Substitutions in a minibinder against a DUF1285 protein

A tryptophan on a strand, with phenylalanine, tyrosine and histidine for company, is the most distinctive residue of this binding site. The target is a DUF1285 domain-containing protein from Eubacteriales, possibly just one domain of it.

Target sequence: MDHLRAPELFIAQDGRWYADGVLMTKKEIVQLFASHLKKDEHNNYHIHWQNHLYPVEVEDAPFFVQSVIHENGQPTILLYDGRKLPLPEGKIIMKNSIPYTSLFWLCDTKLSRPSYSELCKNLIERDGRYFIKYGDNEWLVEE

The binder has 65 residues and meets the site with two helices.

Starting sequence: PSSEVDELAELVQLWVELERRIARRRRRNDDKDDEDDKEEEKKIEKRFEKLLEKILEEDKEQKEQ

Nothing here is measured in a lab: the structures are predicted, and every effect is judged by computation. Each trial makes substitutions in the working design, the best binder so far.

1. Q: Binder Glu10 rests on target Leu4, Phe48 on target Lys26 and Ile29, and Glu58 on target Trp49, while Gln62 grazes target Gln50. What does Glu10→Ile/Phe48→Glu/Glu58→Met/Gln62→Ala do? A: Predicted binding is far weaker. Met58 reaches target Trp49 and Gln50, and Glu48 forms a salt bridge with target Lys26 but leaves Ile29. Trading a hydrophobic contact for a charge may be the cost, though no substitution is tested alone.

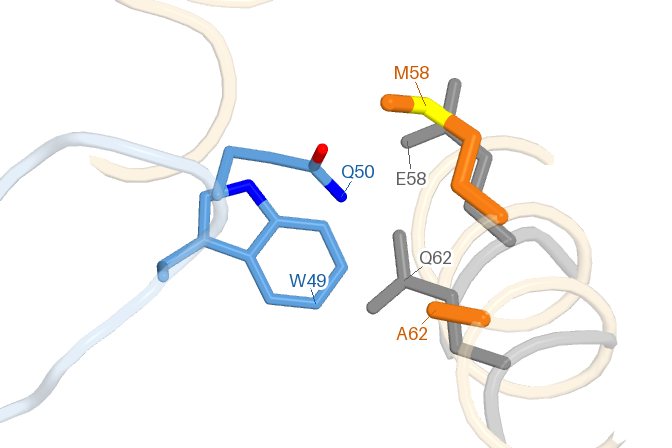
Glu58→Met/Gln62→Ala near target Trp49 and Gln50, with old side chains gray, new ones orange and target residues blue. Each close-up shows one of several predicted models, with close polar atoms joined by dashes; the discussion ignores those that don't recur across predictions.

2. Q: Binder Ala9 touches target Leu4, and Arg20 hydrogen-bonds to the backbone of target Asp20. How does Ala9→Ile/Arg20→Ile fare? A: It ranks about the same and is not kept. Ile9 adds target Ala6, Pro7 and Tyr54, while Ile20 loses the hydrogen bond. A gain and a loss may cancel, or neither may matter much.

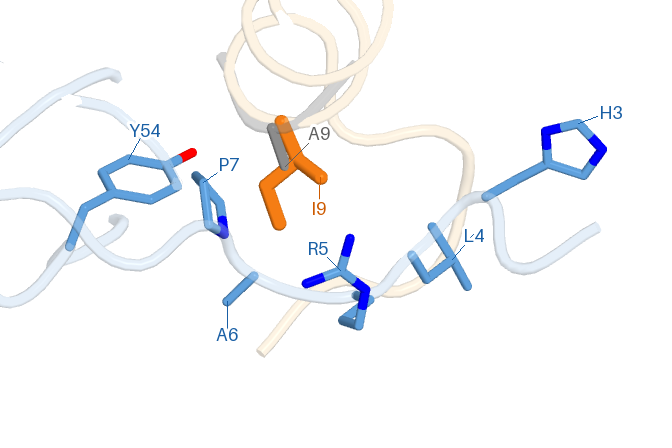
Ala9→Ile beside target Leu4, Ala6, Pro7 and Tyr54.

3. Q: What about Glu10→Tyr/Leu56→Thr, where the glutamate lies against target Leu4 and the leucine, on the second helix, against target Glu28 and Leu32? A: Predicted affinity is essentially unchanged, and the working design stays. Tyr10 still meets target Leu4, but Thr56 has no steady partner, suggesting that the leucine's contacts contribute little.

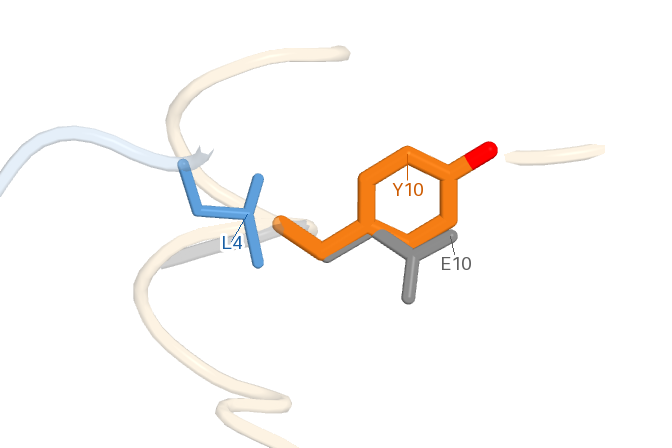
Glu10→Tyr next to target Leu4.

4. Q: Binder Leu8 sits among target Phe33, Trp49 and Tyr54, and binder Phe48 covers target Lys26 and Ile29. What follows from Leu8→Glu/Phe48→Trp? A: The variant ranks far worse. The binder cannot be placed reliably, so there are no new contacts to read. Burying a carboxylate among aromatic rings is a likely penalty, and tryptophan may also be too bulky at 48.

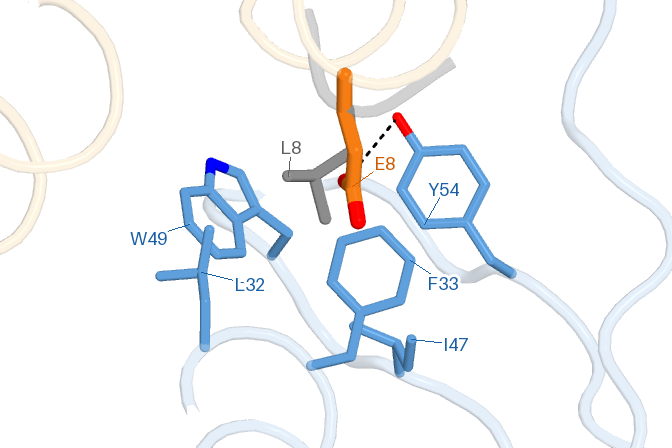
Leu8→Glu with target Phe33, Trp49 and Tyr54.

5. Q: Binder Asp59 lies against target Leu32, His36 and Trp49 and hydrogen-bonds to the histidine, while binder Glu10 touches target Leu4. Where does Glu10→Asp/Asp59→Phe land? A: Far behind in the prediction. Phe59 keeps the same neighbours without the hydrogen bond, and Asp10 has no steady contact. The lost bond is a plausible cause, although aspartate's poor helix-forming tendency at 10 could contribute.

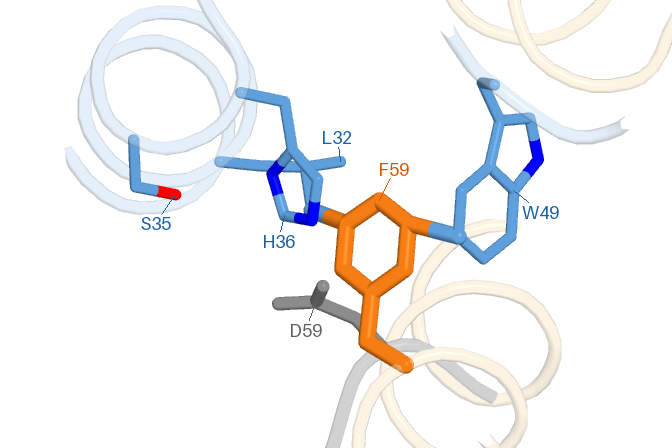
Asp59→Phe with target Leu32, Ser35, His36 and Trp49.

6. Q: Binder Gln13 touches target Leu4 and hydrogen-bonds to the backbone of target His3, while Gln62 brushes target Gln50. What comes of Gln13→Asn/Gln62→Arg? A: Predicted binding holds level, and neither is adopted. Asn13 bonds to the backbone of target Arg5 instead, and Arg62 remains marginal. One backbone bond seems to serve about as well as the other.

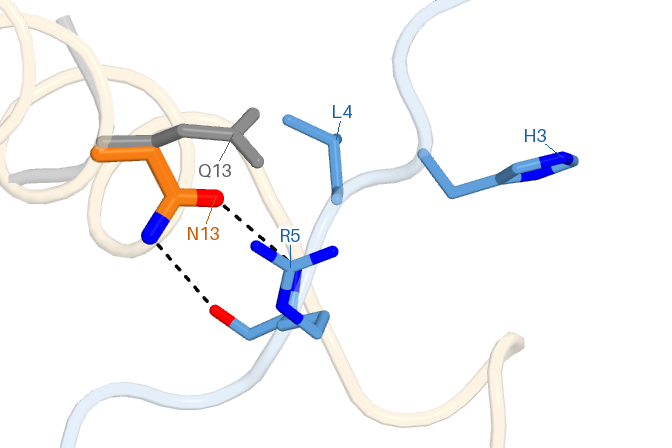
Gln13→Asn beside target His3, Leu4 and Arg5.

7. Q: On the binder's first helix, Ala9 meets target Leu4, and Trp15 spreads over target Val22, Leu23, Met24 and Ile29. How does Ala9→Pro/Trp15→Phe compare? A: Predicted binding is stronger, and this becomes the working design. Pro9 adds target Pro7 and Tyr54, while Phe15 retains target Leu23, Met24 and Ile29. Proline often strains a helix, but its ring may repay that here through packing, and phenylalanine may fit more neatly. Their shares cannot be separated.

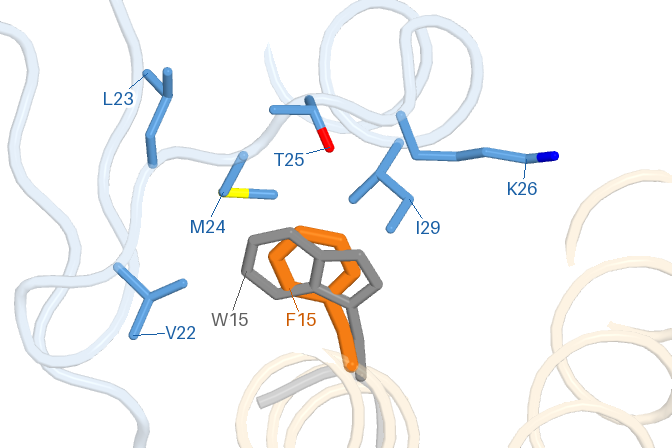
Trp15→Phe with target Val22, Leu23, Met24 and Ile29.

8. Q: Binder Val12 faces target Pro7 and Phe33, and Arg20 now touches target Val22 as well as the Asp20 backbone. What does Val12→Trp/Arg20→Ile bring? A: Much lower predicted affinity. Trp12 reaches target Ala19 and Met24 but leaves Phe33, and Ile20 has no steady contact. Binder Phe15 loses target Leu23, and binder Val16 loses target Ala19. Since Ile20 appears without obvious harm in trial 2, crowding by the indole is the likelier explanation.

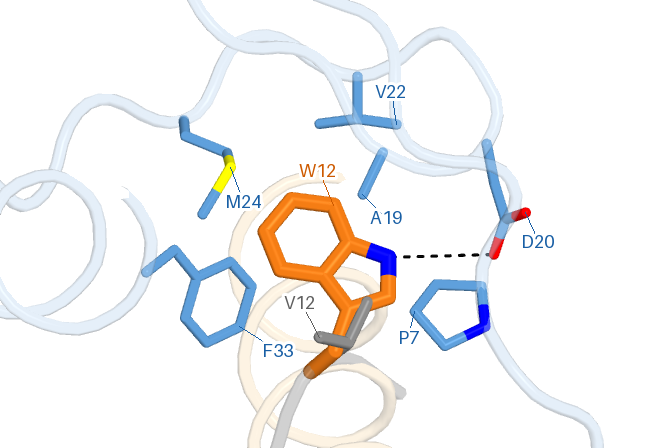
Val12→Trp among target Pro7, Ala19, Met24 and Phe33.

9. Q: With binder Phe15 on target Leu23, Met24 and Ile29, and binder Arg20 on target Asp20 and Val22, how does Phe15→Ile/Arg20→Asn do? A: It ranks worse. Ile15 contacts only target Lys26, and Asn20 just skims target Val22. A short, branched side chain probably cannot cover the patch as a ring does, though the lost backbone bond may count too.

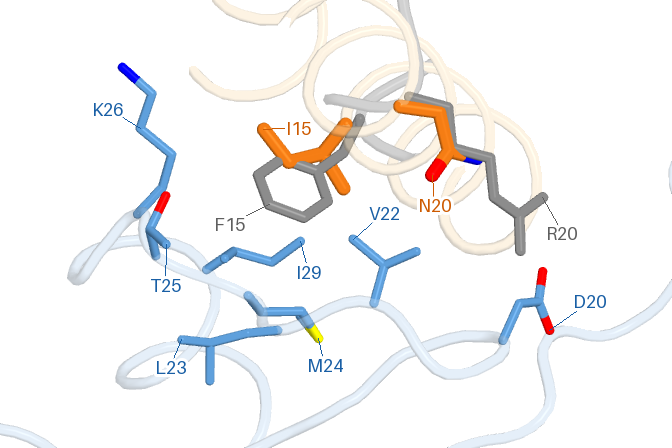
Phe15→Ile/Arg20→Asn near target Asp20, Val22, Met24, Lys26 and Ile29.

10. Q: Binder Asp6 now only grazes target Leu4, His52 and Tyr54, as binder Glu7 does target Trp49 and Gln50. Binder Glu49 forms a salt bridge with target Lys26, and Leu56 touches target Glu28. What happens with Asp6→Trp/Glu7→Leu/Glu49→Thr/Leu56→Glu? A: Predicted binding is weaker. Trp6 settles on target Leu4 and Arg5, and Leu7 on target Trp49, but the salt bridge goes and Phe15 loses target Ile29. Those losses, perhaps with repulsion between Glu56 and target Glu28, appear to outweigh the added packing.

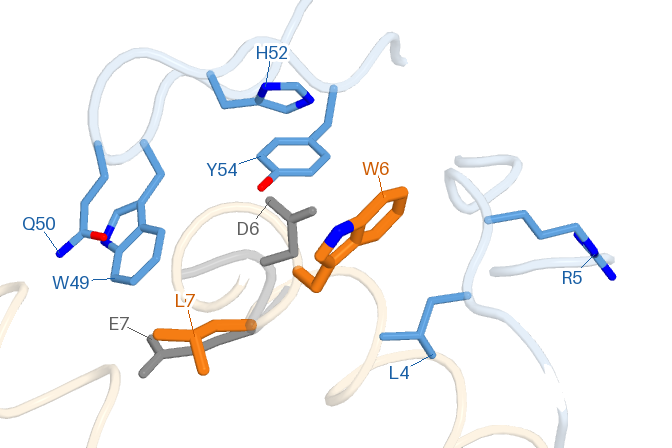
Asp6→Trp/Glu7→Leu with target Leu4, Arg5, Trp49 and His52.

11. Q: Binder Glu10 leans on target Leu4, and Glu19 on target Val22. What is the effect of Glu10→Leu/Glu19→Arg? A: The prediction shows no real difference, so the working design stands. Both new side chains keep the old partners. These contacts probably use the carbon part of the side chain and depend little on charge.

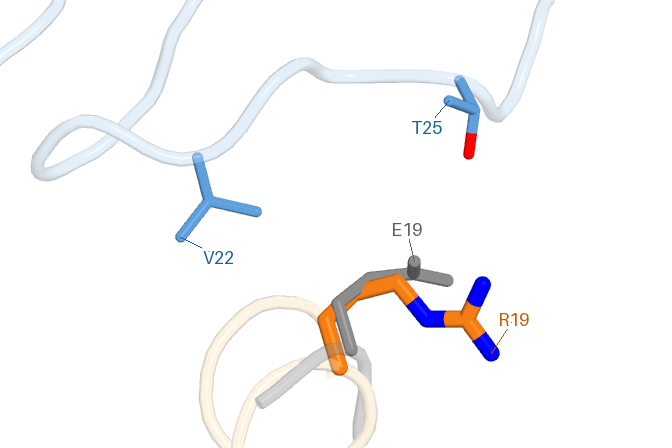
Glu19→Arg beside target Val22 and Thr25.

12. Q: Binder Phe15 covers target Leu23, Met24 and Ile29, while Asp59 bonds to target His36 and lies against it, Leu32 and Trp49. What of Phe15→Leu/Asp59→Glu? A: It comes out behind in the prediction. Leu15 exchanges target Leu23 for Lys26. Glu59 keeps the hydrogen bond and target Trp49 but no longer nestles against Leu32 or His36. Either the missing ring or the longer acid could loosen the fit.

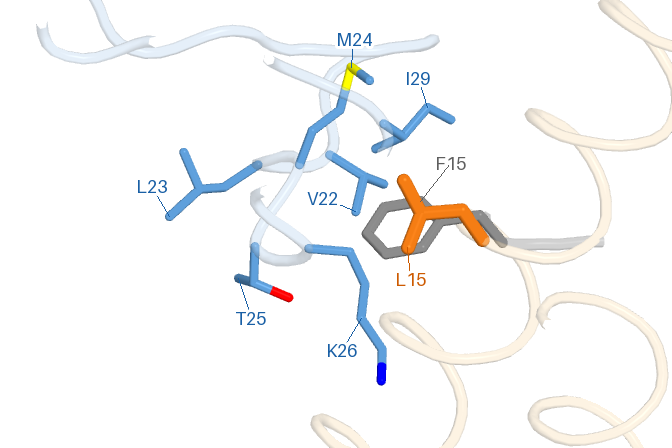
Phe15→Leu with target Leu23, Met24, Lys26 and Ile29.

13. Q: Binder Val5 currently has no steady partner, Val12 meets target Pro7 and Phe33, Gln13 brushes target Leu4, and Phe48 lies on target Lys26 and Ile29. How does Val5→Ala/Val12→Ala/Gln13→Ala/Phe48→Leu turn out? A: Predicted affinity is higher, and all four enter the working design. Ala5 touches target His52, Ala12 keeps valine's partners, and Leu48 retains only target Lys26. Binder Ala13 and Val16 both gain target Pro7, and Glu7 hydrogen-bonds to target Trp49. Together, the smaller side chains may let the first helix seat more closely.

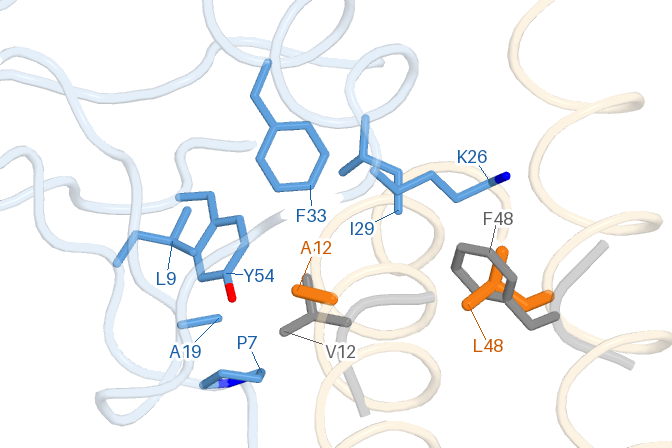
Val12→Ala/Phe48→Leu with target Pro7, Lys26, Ile29 and Phe33.

14. Q: Binder Ala13 touches target Pro7, Val16 target Pro7 and Ala19, Leu52 target Lys26, and Glu58 target Trp49. What does Ala13→Trp/Val16→Phe/Leu52→Trp/Glu58→Met give? A: A design that ranks far worse. No trustworthy arrangement of the complex emerges, so contacts cannot explain it. Large rings at 13 and 16 may simply lack room around target Pro7.

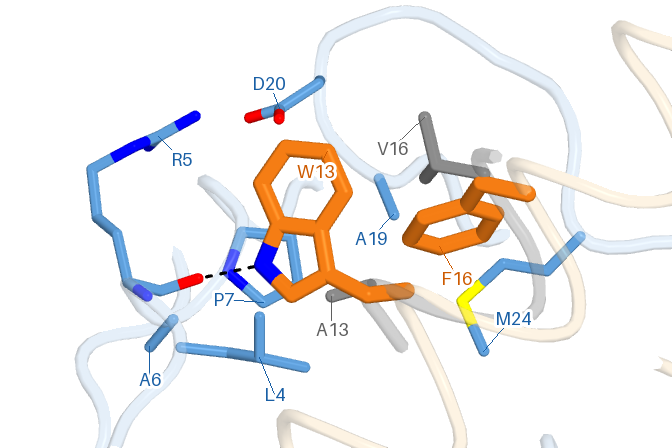
Ala13→Trp/Val16→Phe near target Pro7, Ala19 and Met24.

15. Q: Binder Glu4 rests on target Gln50, and Leu8 on target Phe33 and Trp49. Binder Glu7 hydrogen-bonds to that tryptophan, and Arg20 to the target's Asp20 backbone. How does Glu4→Asn/Glu7→Trp/Leu8→Phe/Arg20→Tyr fare? A: Predicted binding is much weaker. The binder's position is uncertain, so any reason is tentative, but new rings could crowd target Trp49 while both hydrogen bonds are put at risk.

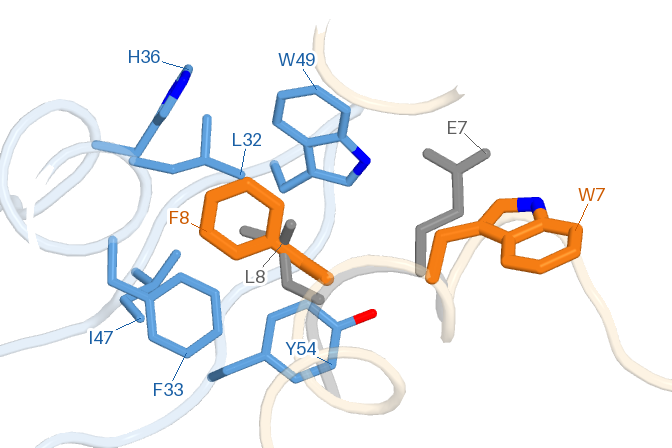
Glu7→Trp/Leu8→Phe with target Phe33, His36, Trp49 and Tyr54.

16. Q: Binder Ala5 sits against target His52, and Ala13 against target Pro7. Where does Ala5→Leu/Ala13→Pro come out? A: It falls far behind in the prediction, with no dependable bound structure. Proline at 13 lies deeper in the helix than Pro9 and may disrupt it, since it lacks a backbone amide hydrogen. Leucine's bulk at 5 may also contribute.

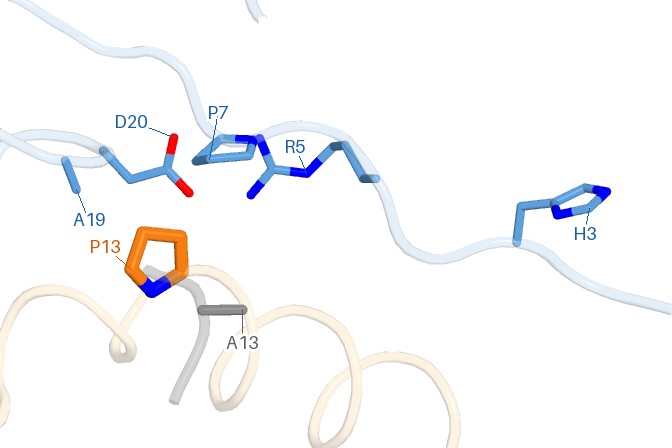
Ala13→Pro near target Arg5, Pro7 and Ala19.

17. Q: Binder Glu7 hydrogen-bonds to target Trp49, while Glu10 now has no regular contact. What does Glu7→Gln/Glu10→Met do? A: Predicted affinity is about the same, and the pair is not carried forward. Gln7 preserves the bond, and Met10 only grazes target Asp2. A neutral acceptor apparently serves as well as a charged one at 7.

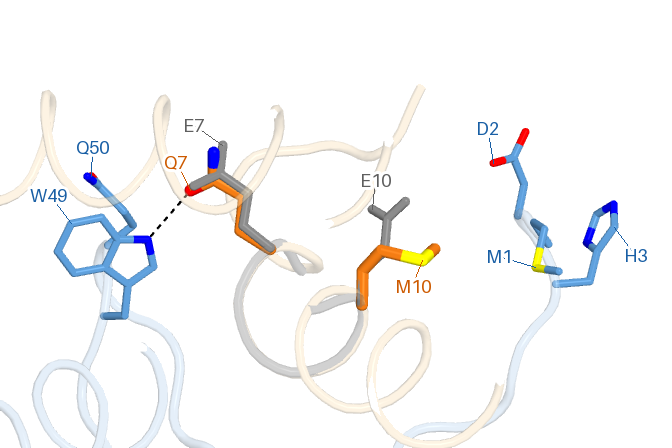
Glu7→Gln/Glu10→Met with target Asp2, Trp49 and Gln50.

18. Q: Binder Leu11 meets target Ile29, Val16 target Pro7 and Ala19, and Leu48 target Lys26, while Glu17 has no steady partner. What follows from Leu11→Met/Val16→Leu/Glu17→Tyr/Leu48→Lys? A: The variant ranks far worse. The modelled complex is too uncertain to show why. Lys48 might repel target Lys26, and Leu16 might overfill the space that valine occupies.

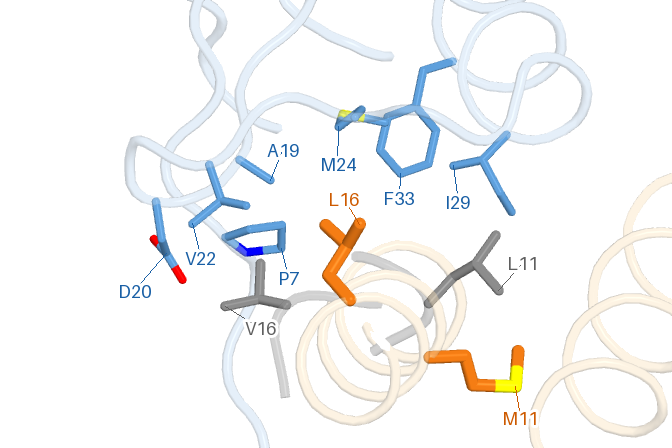
Leu11→Met/Val16→Leu near target Pro7, Ala19, Ile29 and Phe33.

The best design overall comes from trial 13 and carries Val5→Ala/Ala9→Pro/Val12→Ala/Gln13→Ala/Trp15→Phe/Phe48→Leu. It ranks better than the start, and its interface is predicted with confidence.

Final sequence: PSSEADELPELAALFVELERRIARRRRRNDDKDDEDDKEEEKKIEKRLEKLLEKILEEDKEQKEQ

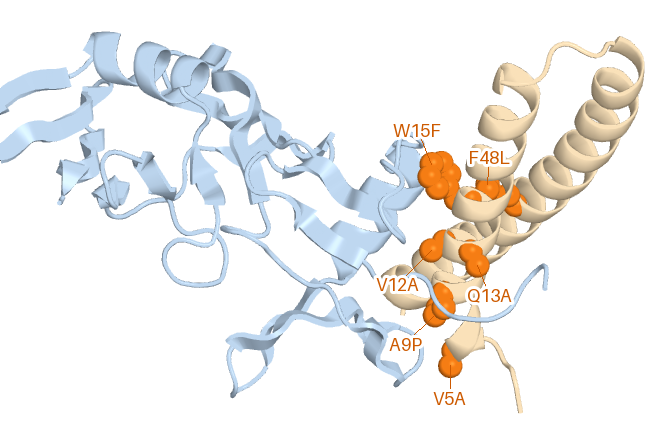
The whole final complex, with the target pale blue, the binder pale orange and side chains that differ from the start as orange spheres.

What does this target want? Because substitutions come in groups, the preference at any one position is an inference. On the binder's first helix, the predictions favor a compact hydrophobic face: Leu8 against target Phe33 and Trp49, Pro9 against target Ala6 and Tyr54, and Leu11 against target Ile29. They favor small side chains nearby, with Ala5 at target His52 and binder Ala12, Ala13 and Val16 around target Pro7. At 15 they favor a phenyl ring, spanning target Leu23, Met24, Lys26 and Ile29, over leucine or isoleucine.

On the second helix, the predictions favor a moderately sized hydrophobic residue at 48 and glutamate at 49, both beside target Lys26. Binder Ile55 covers target Leu32 and Trp49, and the short Asp59 both fits against target His36 and hydrogen-bonds to it. Binder positions 10, 19, 56 and 62 look more permissive. The predictions count against designs with large rings at 12, 13 or 16, a charge or extra aromatic bulk at 8 or 48, proline at 13, or phenylalanine or glutamate at 59.